# Tuning an antibody Fv against a DUF1450 domain-containing protein

The target was a DUF1450 domain-containing protein from Eubacteriales: MSKSIRVCPFCSNVDIDKLKRIIGEENVNTGCVSACRKDKTQFFGRINGSYVMTKTEEEFFDECK

The starting Fv, numbered sequentially along each chain, was: VH: EVKLQESGGGLVQPGGSMKLSCVASGFTSDDYVMSWVRQSPEKGLEWVAEIGPKLDGSATHYAESVKGKFIISRDDSKSRLYLQMNSLRAEDTGIYYCVLVDLENPVKFYWGQGTSVTVSS VL: DIQLTQSPAFMAASPGEKVTITCSVSSSINKNRLHWYQQKSETSPKPWIYGASKLASGVPVRFSGSGSGTSYSLTISSMEAEDAATYYCQQHSAGSSTFGGGTKLEIK

Modelled complex:
Amino acid sequence: MSKSIRVCPFCSNVDIDKLKRIIGEENVNTGCVSACRKDKTQFFGRINGSYVMTKTEEEFFDECK
Amino acid sequence: EVKLQESGGGLVQPGGSMKLSCVASGFTSDDYVMSWVRQSPEKGLEWVAEIGPKLDGSATHYAESVKGKFIISRDDSKSRLYLQMNSLRAEDTGIYYCVLVDLENPVKFYWGQGTSVTVSS
Amino acid sequence: DIQLTQSPAFMAASPGEKVTITCSVSSSINKNRLHWYQQKSETSPKPWIYGASKLASGVPVRFSGSGSGTSYSLTISSMEAEDAATYYCQQHSAGSSTFGGGTKLEIK
Repeated sequence: MSKSIRVCPFCSNVDIDKLKRIIGEENVNTGCVSACRKDKTQFFGRINGSYVMTKTEEEFFDECK
Repeated sequence: EVKLQESGGGLVQPGGSMKLSCVASGFTSDDYVMSWVRQSPEKGLEWVAEIGPKLDGSATHYAESVKGKFIISRDDSKSRLYLQMNSLRAEDTGIYYCVLVDLENPVKFYWGQGTSVTVSS
Repeated sequence: DIQLTQSPAFMAASPGEKVTITCSVSSSINKNRLHWYQQKSETSPKPWIYGASKLASGVPVRFSGSGSGTSYSLTISSMEAEDAATYYCQQHSAGSSTFGGGTKLEIK
């Protein structure tokens, strides 16, 4: 079952093109996730509307699968 | 076509104040980031201040060199960005650019033509 | 604090010559956060390459960008007179952004 993912191209530390290849372009939305004040060394977004933040990009991708 | 136009620059004495403004038009995104970047021969390009998306509460951020002296603000009803500059010093001299960041993938940056600020006695 | 170091600070190239300009980043960043600008005298910087490798609209295909982590480059496959300019790299994140010191490129 695919998840709906939102990541910010400005503040989220996620490689969005790679994310789209992993989970499908139709499952990724870009825009603000209300996280501009967060630590930019971490990886974050909204997965089915819920805020998720991980220490590594691989962990974030695993959460999106 | 996105257009940005700065105004308000000029000559000001050390210790003085100045307010820059920027008018933005031609973009279709409902939410965006706006910032000020300055340029001088001695320091090159230097990010100064930024005001974030409305969805993030229009959060403001400042370079350490201007924190406590400059105030960035935005009037979305008039598509205007402002930079109130106080306690100006010679080191604040430069060309100030208004920059709009459109939250697309990839991120798109739009720059104005700049307005000149000279802090001199 | 992320610092960007461009190399070389200055170079000249003959028409047709391959040009490579580098940008070193003090700590690893996602390549989506690395951008290049072209600036000619008396004008504002123009976005040139987004996300390390994606050419901005209207940029000639002789330009390319590459890199990841701490090392990025801008390459001109065959120098043309109109390419003479200063090139800057930039990293950005919400609430923080830094620029490289620039590489001034002249035509011989």

All structures and effects described here were computed by structure prediction, and none was measured.

## Heavy-chain V33E/E50D/L55T

Relative to the baseline, initially the starting design, heavy-chain V33E/E50D/L55T did essentially nothing to predicted binding. V33 in CDR-H1 and E50 in CDR-H2 had packed against target F10, which E33 only grazed and D50 no longer held. T55 gave up the leucine's packing on target C32 and its backbone hydrogen bond to S34. New contacts from heavy-chain D31, including a salt bridge to target R6, may have compensated.

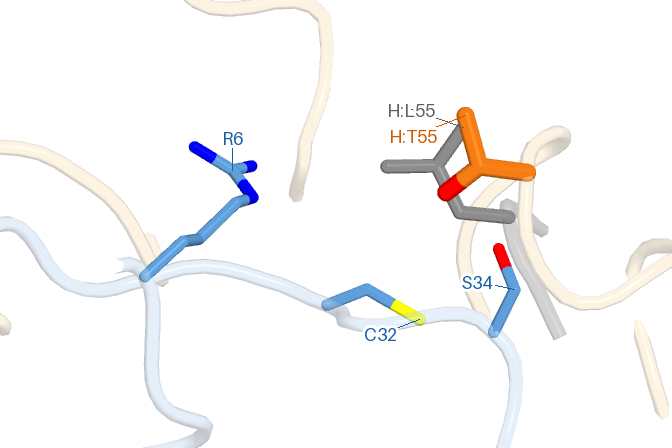
Heavy-chain L55T near target R6, C32 and S34, with the old side chain gray, the new one orange and target residues blue. The close-ups each come from a single predicted structure, whose polar contacts are dashed; some don't hold up in repeat predictions, and the text doesn't count them.

## Heavy-chain A59L and light-chain N30L

Heavy-chain A59L with light-chain N30L presumably left binding on par with the baseline. A59 had rested against target R37, whereas L59 found no stable partner. In CDR-L1, N30 had hydrogen-bonded to the backbone of target N13 and packed on D15. Leucine has no polar side-chain group and simply lay against N13. Heavy-chain D31 again reached target R6, perhaps offsetting the losses.

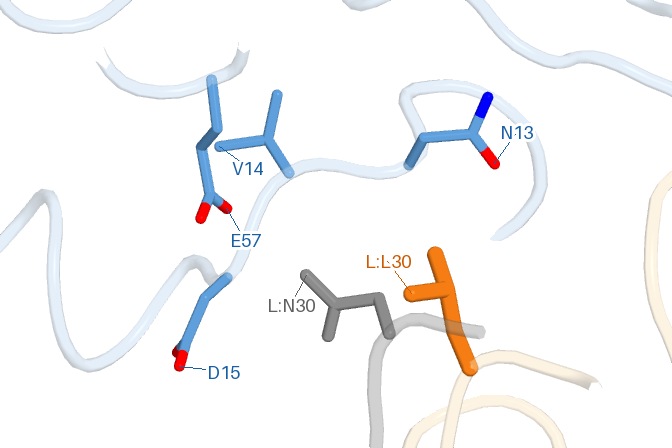
Light-chain N30L near target N13, V14, D15 and E57.

## Heavy-chain L103F and light-chain N32T

Heavy-chain L103F with light-chain N32T was computed to be unfavorable for binding. L103 in CDR-H3 had packed against target F10 and C32, while light-chain N32 had hydrogen-bonded to the backbone of target V14. The candidate could not be placed reliably on the target, so its contacts could not show which change was responsible.

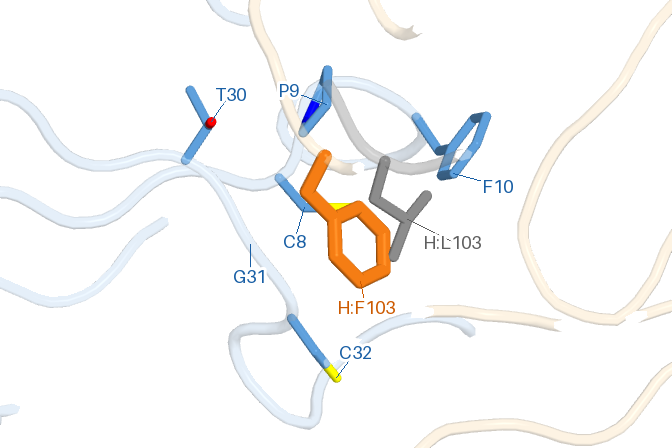
Heavy-chain L103F near target C8, P9, F10, T30, G31 and C32.

## Heavy-chain L103V and light-chain R33T/K54A

The candidate with heavy-chain L103V and light-chain R33T/K54A was predicted to bind more weakly than the baseline. All three side chains became shorter. L103 had supplied nonpolar packing, R33 a hydrogen bond to target N13, and K54 a salt bridge to target D17 that alanine cannot form. Any of these may have mattered, but no dependable pose emerged to tell.

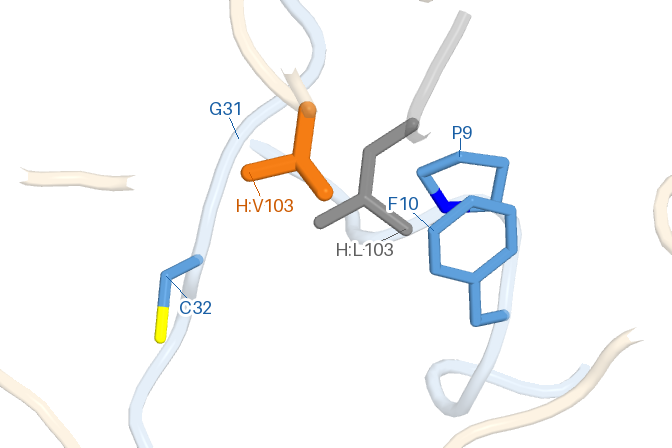
Heavy-chain L103V near target P9, F10, G31 and C32.

## Heavy-chain D56E/E104Y/N105S

Predicted binding worsened with heavy-chain D56E/E104Y/N105S. D56 had hydrogen-bonded to the backbone of target A35 and C36 and formed a salt bridge with R37. E104 had only brushed target P9, while N105 had packed on I16 and hydrogen-bonded to D17 in a target helix. Hydrogen bonds are sensitive to side-chain length, but the new pose was too uncertain to establish a cause.

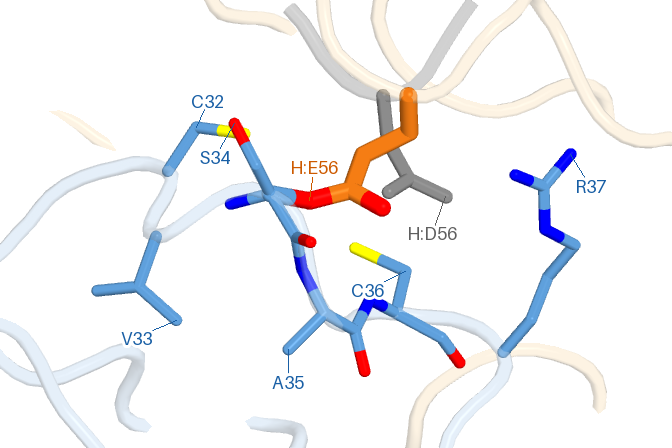
Heavy-chain D56E near target C32, V33, S34, A35, C36 and R37.

## Heavy-chain V33I/L55I

Heavy-chain V33I/L55I made essentially no difference to predicted binding. Both changes were conservative: I33 still packed on target F10 and I55 on target C32, although the backbone hydrogen bond to S34 disappeared. Preserving the nonpolar contacts apparently sufficed, and the baseline remained the starting design.

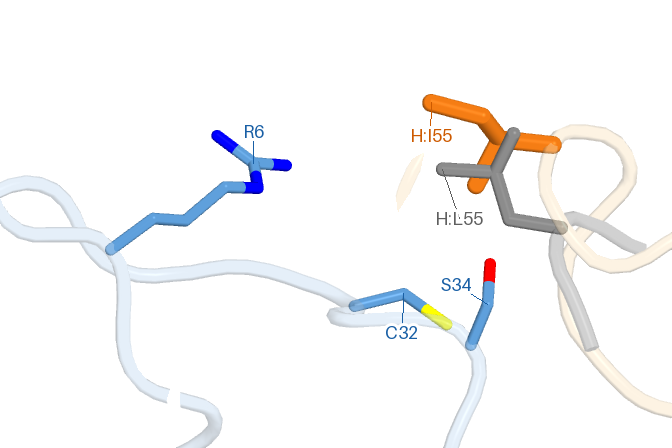
Heavy-chain L55I near target R6, C32 and S34.

## Heavy-chain L55F and light-chain A94L

Heavy-chain L55F with light-chain A94L presumably made the binder inferior to the baseline. L55 had lain against target C32, and the small A94 in CDR-L3 against target F10, C11 and C36. Larger side chains may have crowded these loops, although no trustworthy pose was available to confirm it.

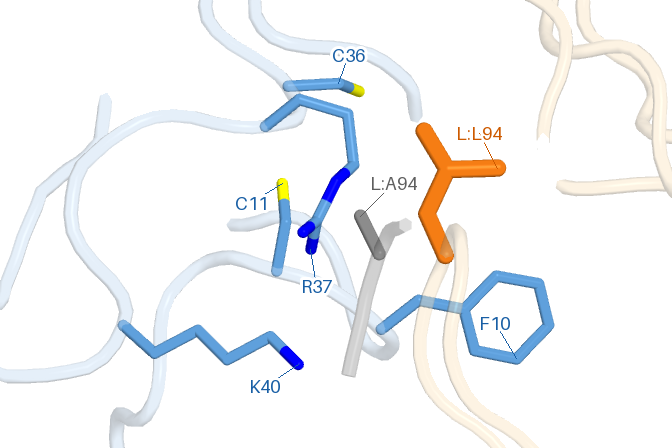
Light-chain A94L near target F10, C11, C36, R37 and K40.

## Light-chain R33Y

Light-chain R33Y was computed to be favorable for binding. The arginine in CDR-L1 had hydrogen-bonded to target N13. Tyrosine packed against both F10 and N13 and hydrogen-bonded to the N13 backbone. Its ring and hydroxyl probably suited a loop offering an aromatic side chain beside accessible backbone. Elsewhere, heavy-chain D31 gained the salt bridge to target R6. R33Y was carried into a new baseline.

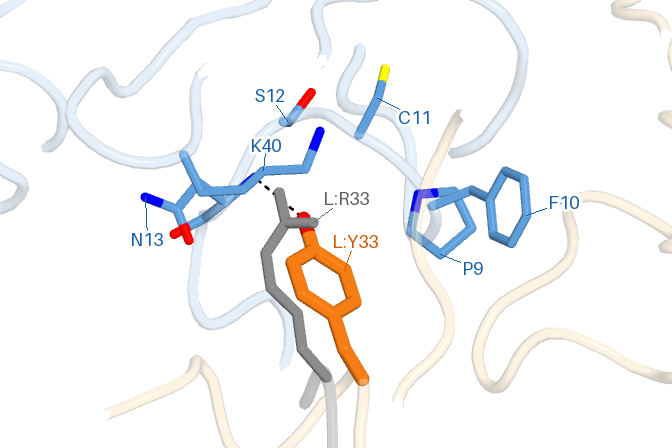
Light-chain R33Y near target P9, F10, C11, S12, N13 and K40.

## Heavy-chain V33S

The heavy-chain V33S candidate was expected to bind more weakly than the baseline. Valine had packed on target F10, and the serine candidate settled into no convincing pose. Serine plausibly offered too little hydrocarbon surface beside the ring, since even the glutamate tolerated earlier, alongside other changes, has a longer carbon stem.

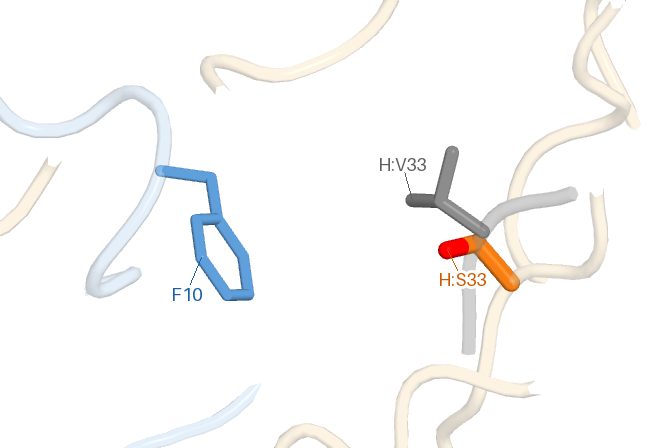
Heavy-chain V33S beside target F10.

## Heavy-chain F109M and light-chain S93N

Modelled binding worsened with heavy-chain F109M and light-chain S93N. F109 in CDR-H3 had packed on target F10, whereas S93 in CDR-L3 had scarcely met target K40. Replacing a rigid ring with flexible methionine might have loosened the packing, but the changes came together and the pose was unresolved.

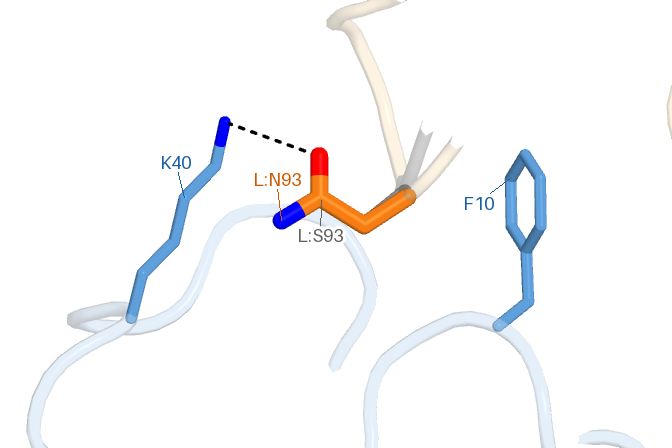
Light-chain S93N near target F10 and K40.

## Heavy-chain L103I/V107D and light-chain G95S

Heavy-chain L103I/V107D with light-chain G95S greatly reduced predicted binding. L103 had spanned target C8, P9, F10, G31 and C32, while V107 had grazed P9 and G95 had grazed K38. Branching closer to the backbone at 103, a charge beside nonpolar P9, or the loss of glycine's flexibility could each have hurt. Without a reliable pose, these remained conjectures.

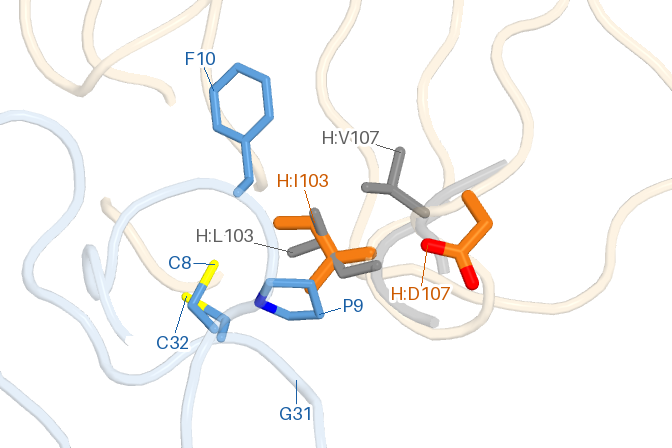
Heavy-chain L103I/V107D near target C8, P9, F10, G31 and C32.

## Heavy-chain L55E and light-chain S97N

Heavy-chain L55E with light-chain S97N presumably made the binder superior to the baseline. L55 had been making a backbone hydrogen bond to target S34, and E55 instead formed a salt bridge with R6 on a target strand. N97 lightly touched target F10 and R37, where serine had no lasting contact, while light-chain Y33 lost its F10 packing. Charge pairing was a plausible contributor, though neither change was tested alone. Both joined the baseline.

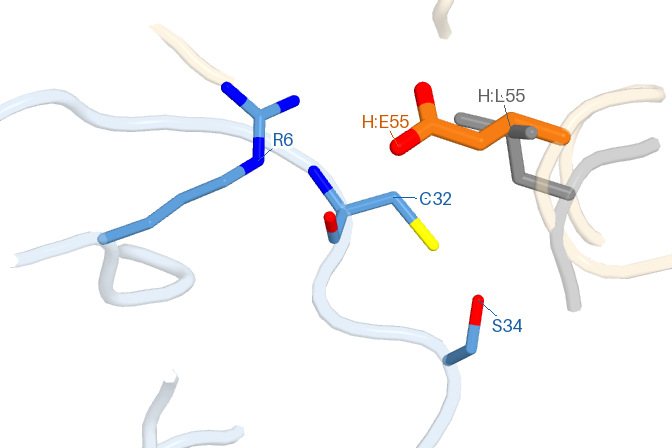
Heavy-chain L55E near target R6, C32 and S34.

## Heavy-chain L103Y

Heavy-chain L103Y was computed to be detrimental to binding. Like leucine, tyrosine packed on target C8, P9, G31 and C32 and made a backbone hydrogen bond to T30. Elsewhere, heavy-chain E50 gained packing on target F10 and heavy-chain D31 lost its salt bridge to R6. The contacts at 103 itself did not explain the decline.

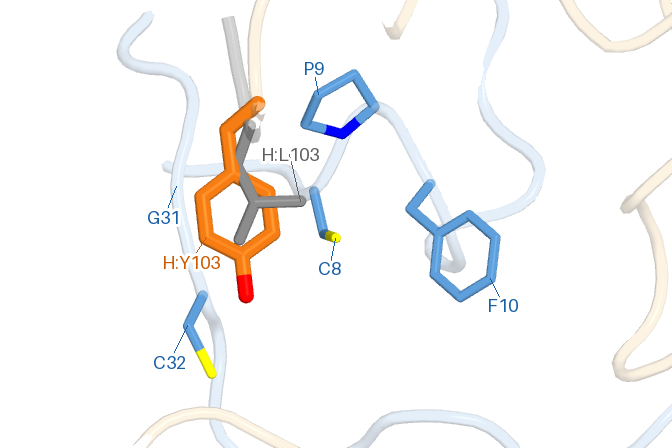
Heavy-chain L103Y near target C8, P9, F10, G31 and C32.

## Heavy-chain V101L/V107I and light-chain S93F

The candidate with heavy-chain V101L/V107I and light-chain S93F was predicted to bind less tightly than the baseline. L101 kept the packing on target F10, and I107 pressed more fully on P9. F93 reached target C11, N13 and K40, where serine had only brushed N13. However, heavy-chain E50 lost its salt bridge to target R37, and heavy-chain H61 its packing on that residue. The added bulk may have cost more there than it gained.

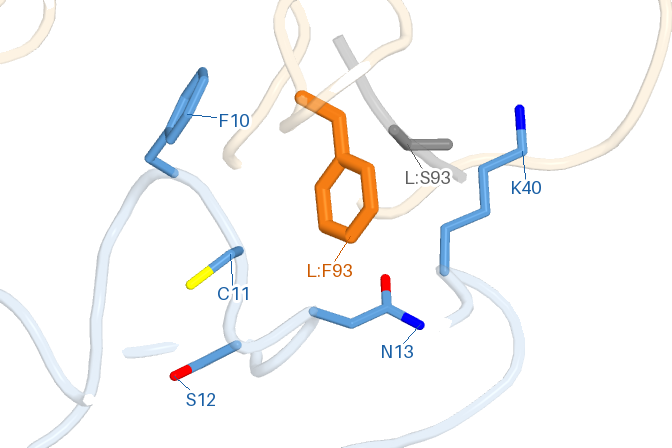
Light-chain S93F near target F10, C11, S12, N13 and K40, with the old binder laid onto the new pose.

## Heavy-chain D56S/L103Y and light-chain S93F

Predicted binding improved with heavy-chain D56S/L103Y and light-chain S93F. D56 had packed on target C32, whereas S56 only skimmed S34, and heavy-chain E55 took up contact with C32. Y103 reproduced the leucine's contacts. F93 turned serine's faint touch into packing on target N13 and F43, a contact that could bury aromatic surface. Because L103Y alone and S93F in other company had fared worse, the benefit apparently depended on context. All three changes entered the baseline.

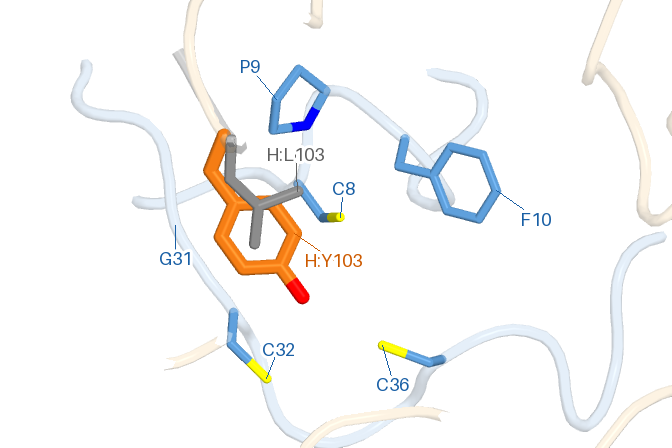
Heavy-chain L103Y near target C8, P9, F10, G31, C32 and C36.

## Heavy-chain E50T and light-chain N30T

Heavy-chain E50T with light-chain N30T had essentially no effect on predicted binding. T50 lost the salt bridge to target R37 and barely reached F10. T30 kept the packing on target D15 but not the hydrogen bonds to E57 and the N13 backbone. The returning salt bridge between heavy-chain D31 and target R6 may have compensated. The baseline stayed unchanged.

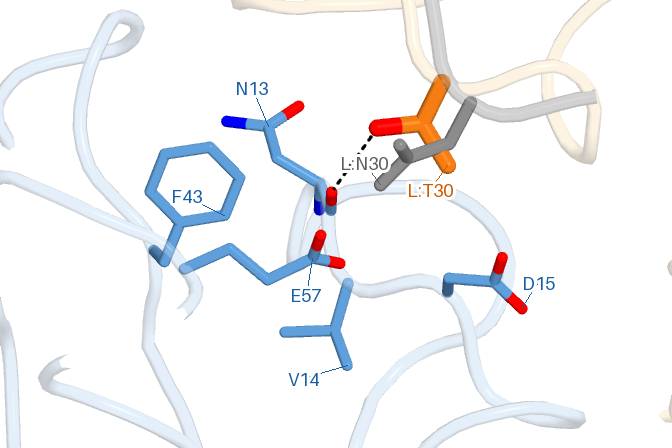
Light-chain N30T near target N13, V14, D15, F43 and E57.

## Heavy-chain V33R/N105D

Heavy-chain V33R/N105D presumably made the binder superior to the baseline. R33 kept valine's packing on target F10 and extended to C36, as arginine's long carbon stem allows. D105 exchanged packing on target I16 and a hydrogen bond to D17 for a salt bridge with K20. Each also approached a like charge, R33 near target R37 and D105 near target D17. The gains seemingly outweighed these repulsions, though neither change could be credited separately. Both were retained.

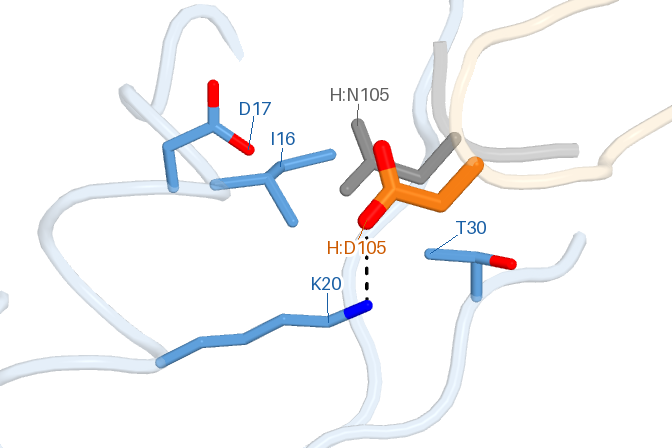
Heavy-chain N105D near target I16, D17, K20 and T30.

## The resulting design

The best design carried heavy-chain V33R/L55E/D56S/L103Y/N105D and light-chain R33Y/S93F/S97N. It had a confidently modelled interface and was predicted to bind far better than the start.

Its sequence was: VH: EVKLQESGGGLVQPGGSMKLSCVASGFTSDDYRMSWVRQSPEKGLEWVAEIGPKESGSATHYAESVKGKFIISRDDSKSRLYLQMNSLRAEDTGIYYCVLVDYEDPVKFYWGQGTSVTVSS VL: DIQLTQSPAFMAASPGEKVTITCSVSSSINKNYLHWYQQKSETSPKPWIYGASKLASGVPVRFSGSGSGTSYSLTISSMEAEDAATYYCQQHFAGSNTFGGGTKLEIK

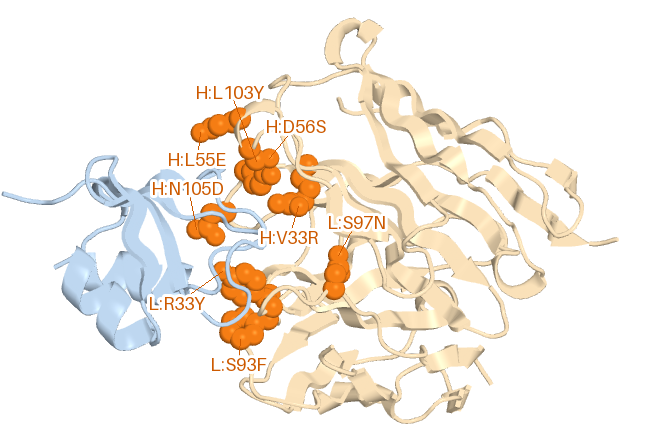
The whole final complex, with the target pale blue, the binder pale orange and side chains that differ from the start as orange spheres.

## What this target wants from a binder

The predictions favored surrounding target F10 with hydrocarbon surface, supplied by heavy-chain R33, V101 and F109 and light-chain Y33 and H92. Tyrosine at light-chain 33, which also hydrogen-bonded to the backbone of target N13 and V14, was the only change shown to help on its own. Leucine or, in suitable company, tyrosine at heavy-chain 103 covered target C8, P9, G31 and C32, while phenylalanine at light-chain 93 reached target N13 and F43.

Around this core, the favored design paired opposite charges: heavy-chain E50 with target R37, heavy-chain D105 with K20, and light-chain K54 with D17. Heavy-chain E55 arrived with a salt bridge to target R6 but finally contributed a backbone hydrogen bond to S34. Heavy-chain 50 and light-chain 30 appeared tolerant of substitution.

The predictions disfavored serine at heavy-chain 33 and tyrosine introduced alone at heavy-chain 103. Weaker evidence, from combined changes only, argued against valine, isoleucine or phenylalanine at heavy-chain 103, aspartate at heavy-chain 107, replacing heavy-chain F109 or light-chain K54, and enlarging light-chain A94 or G95.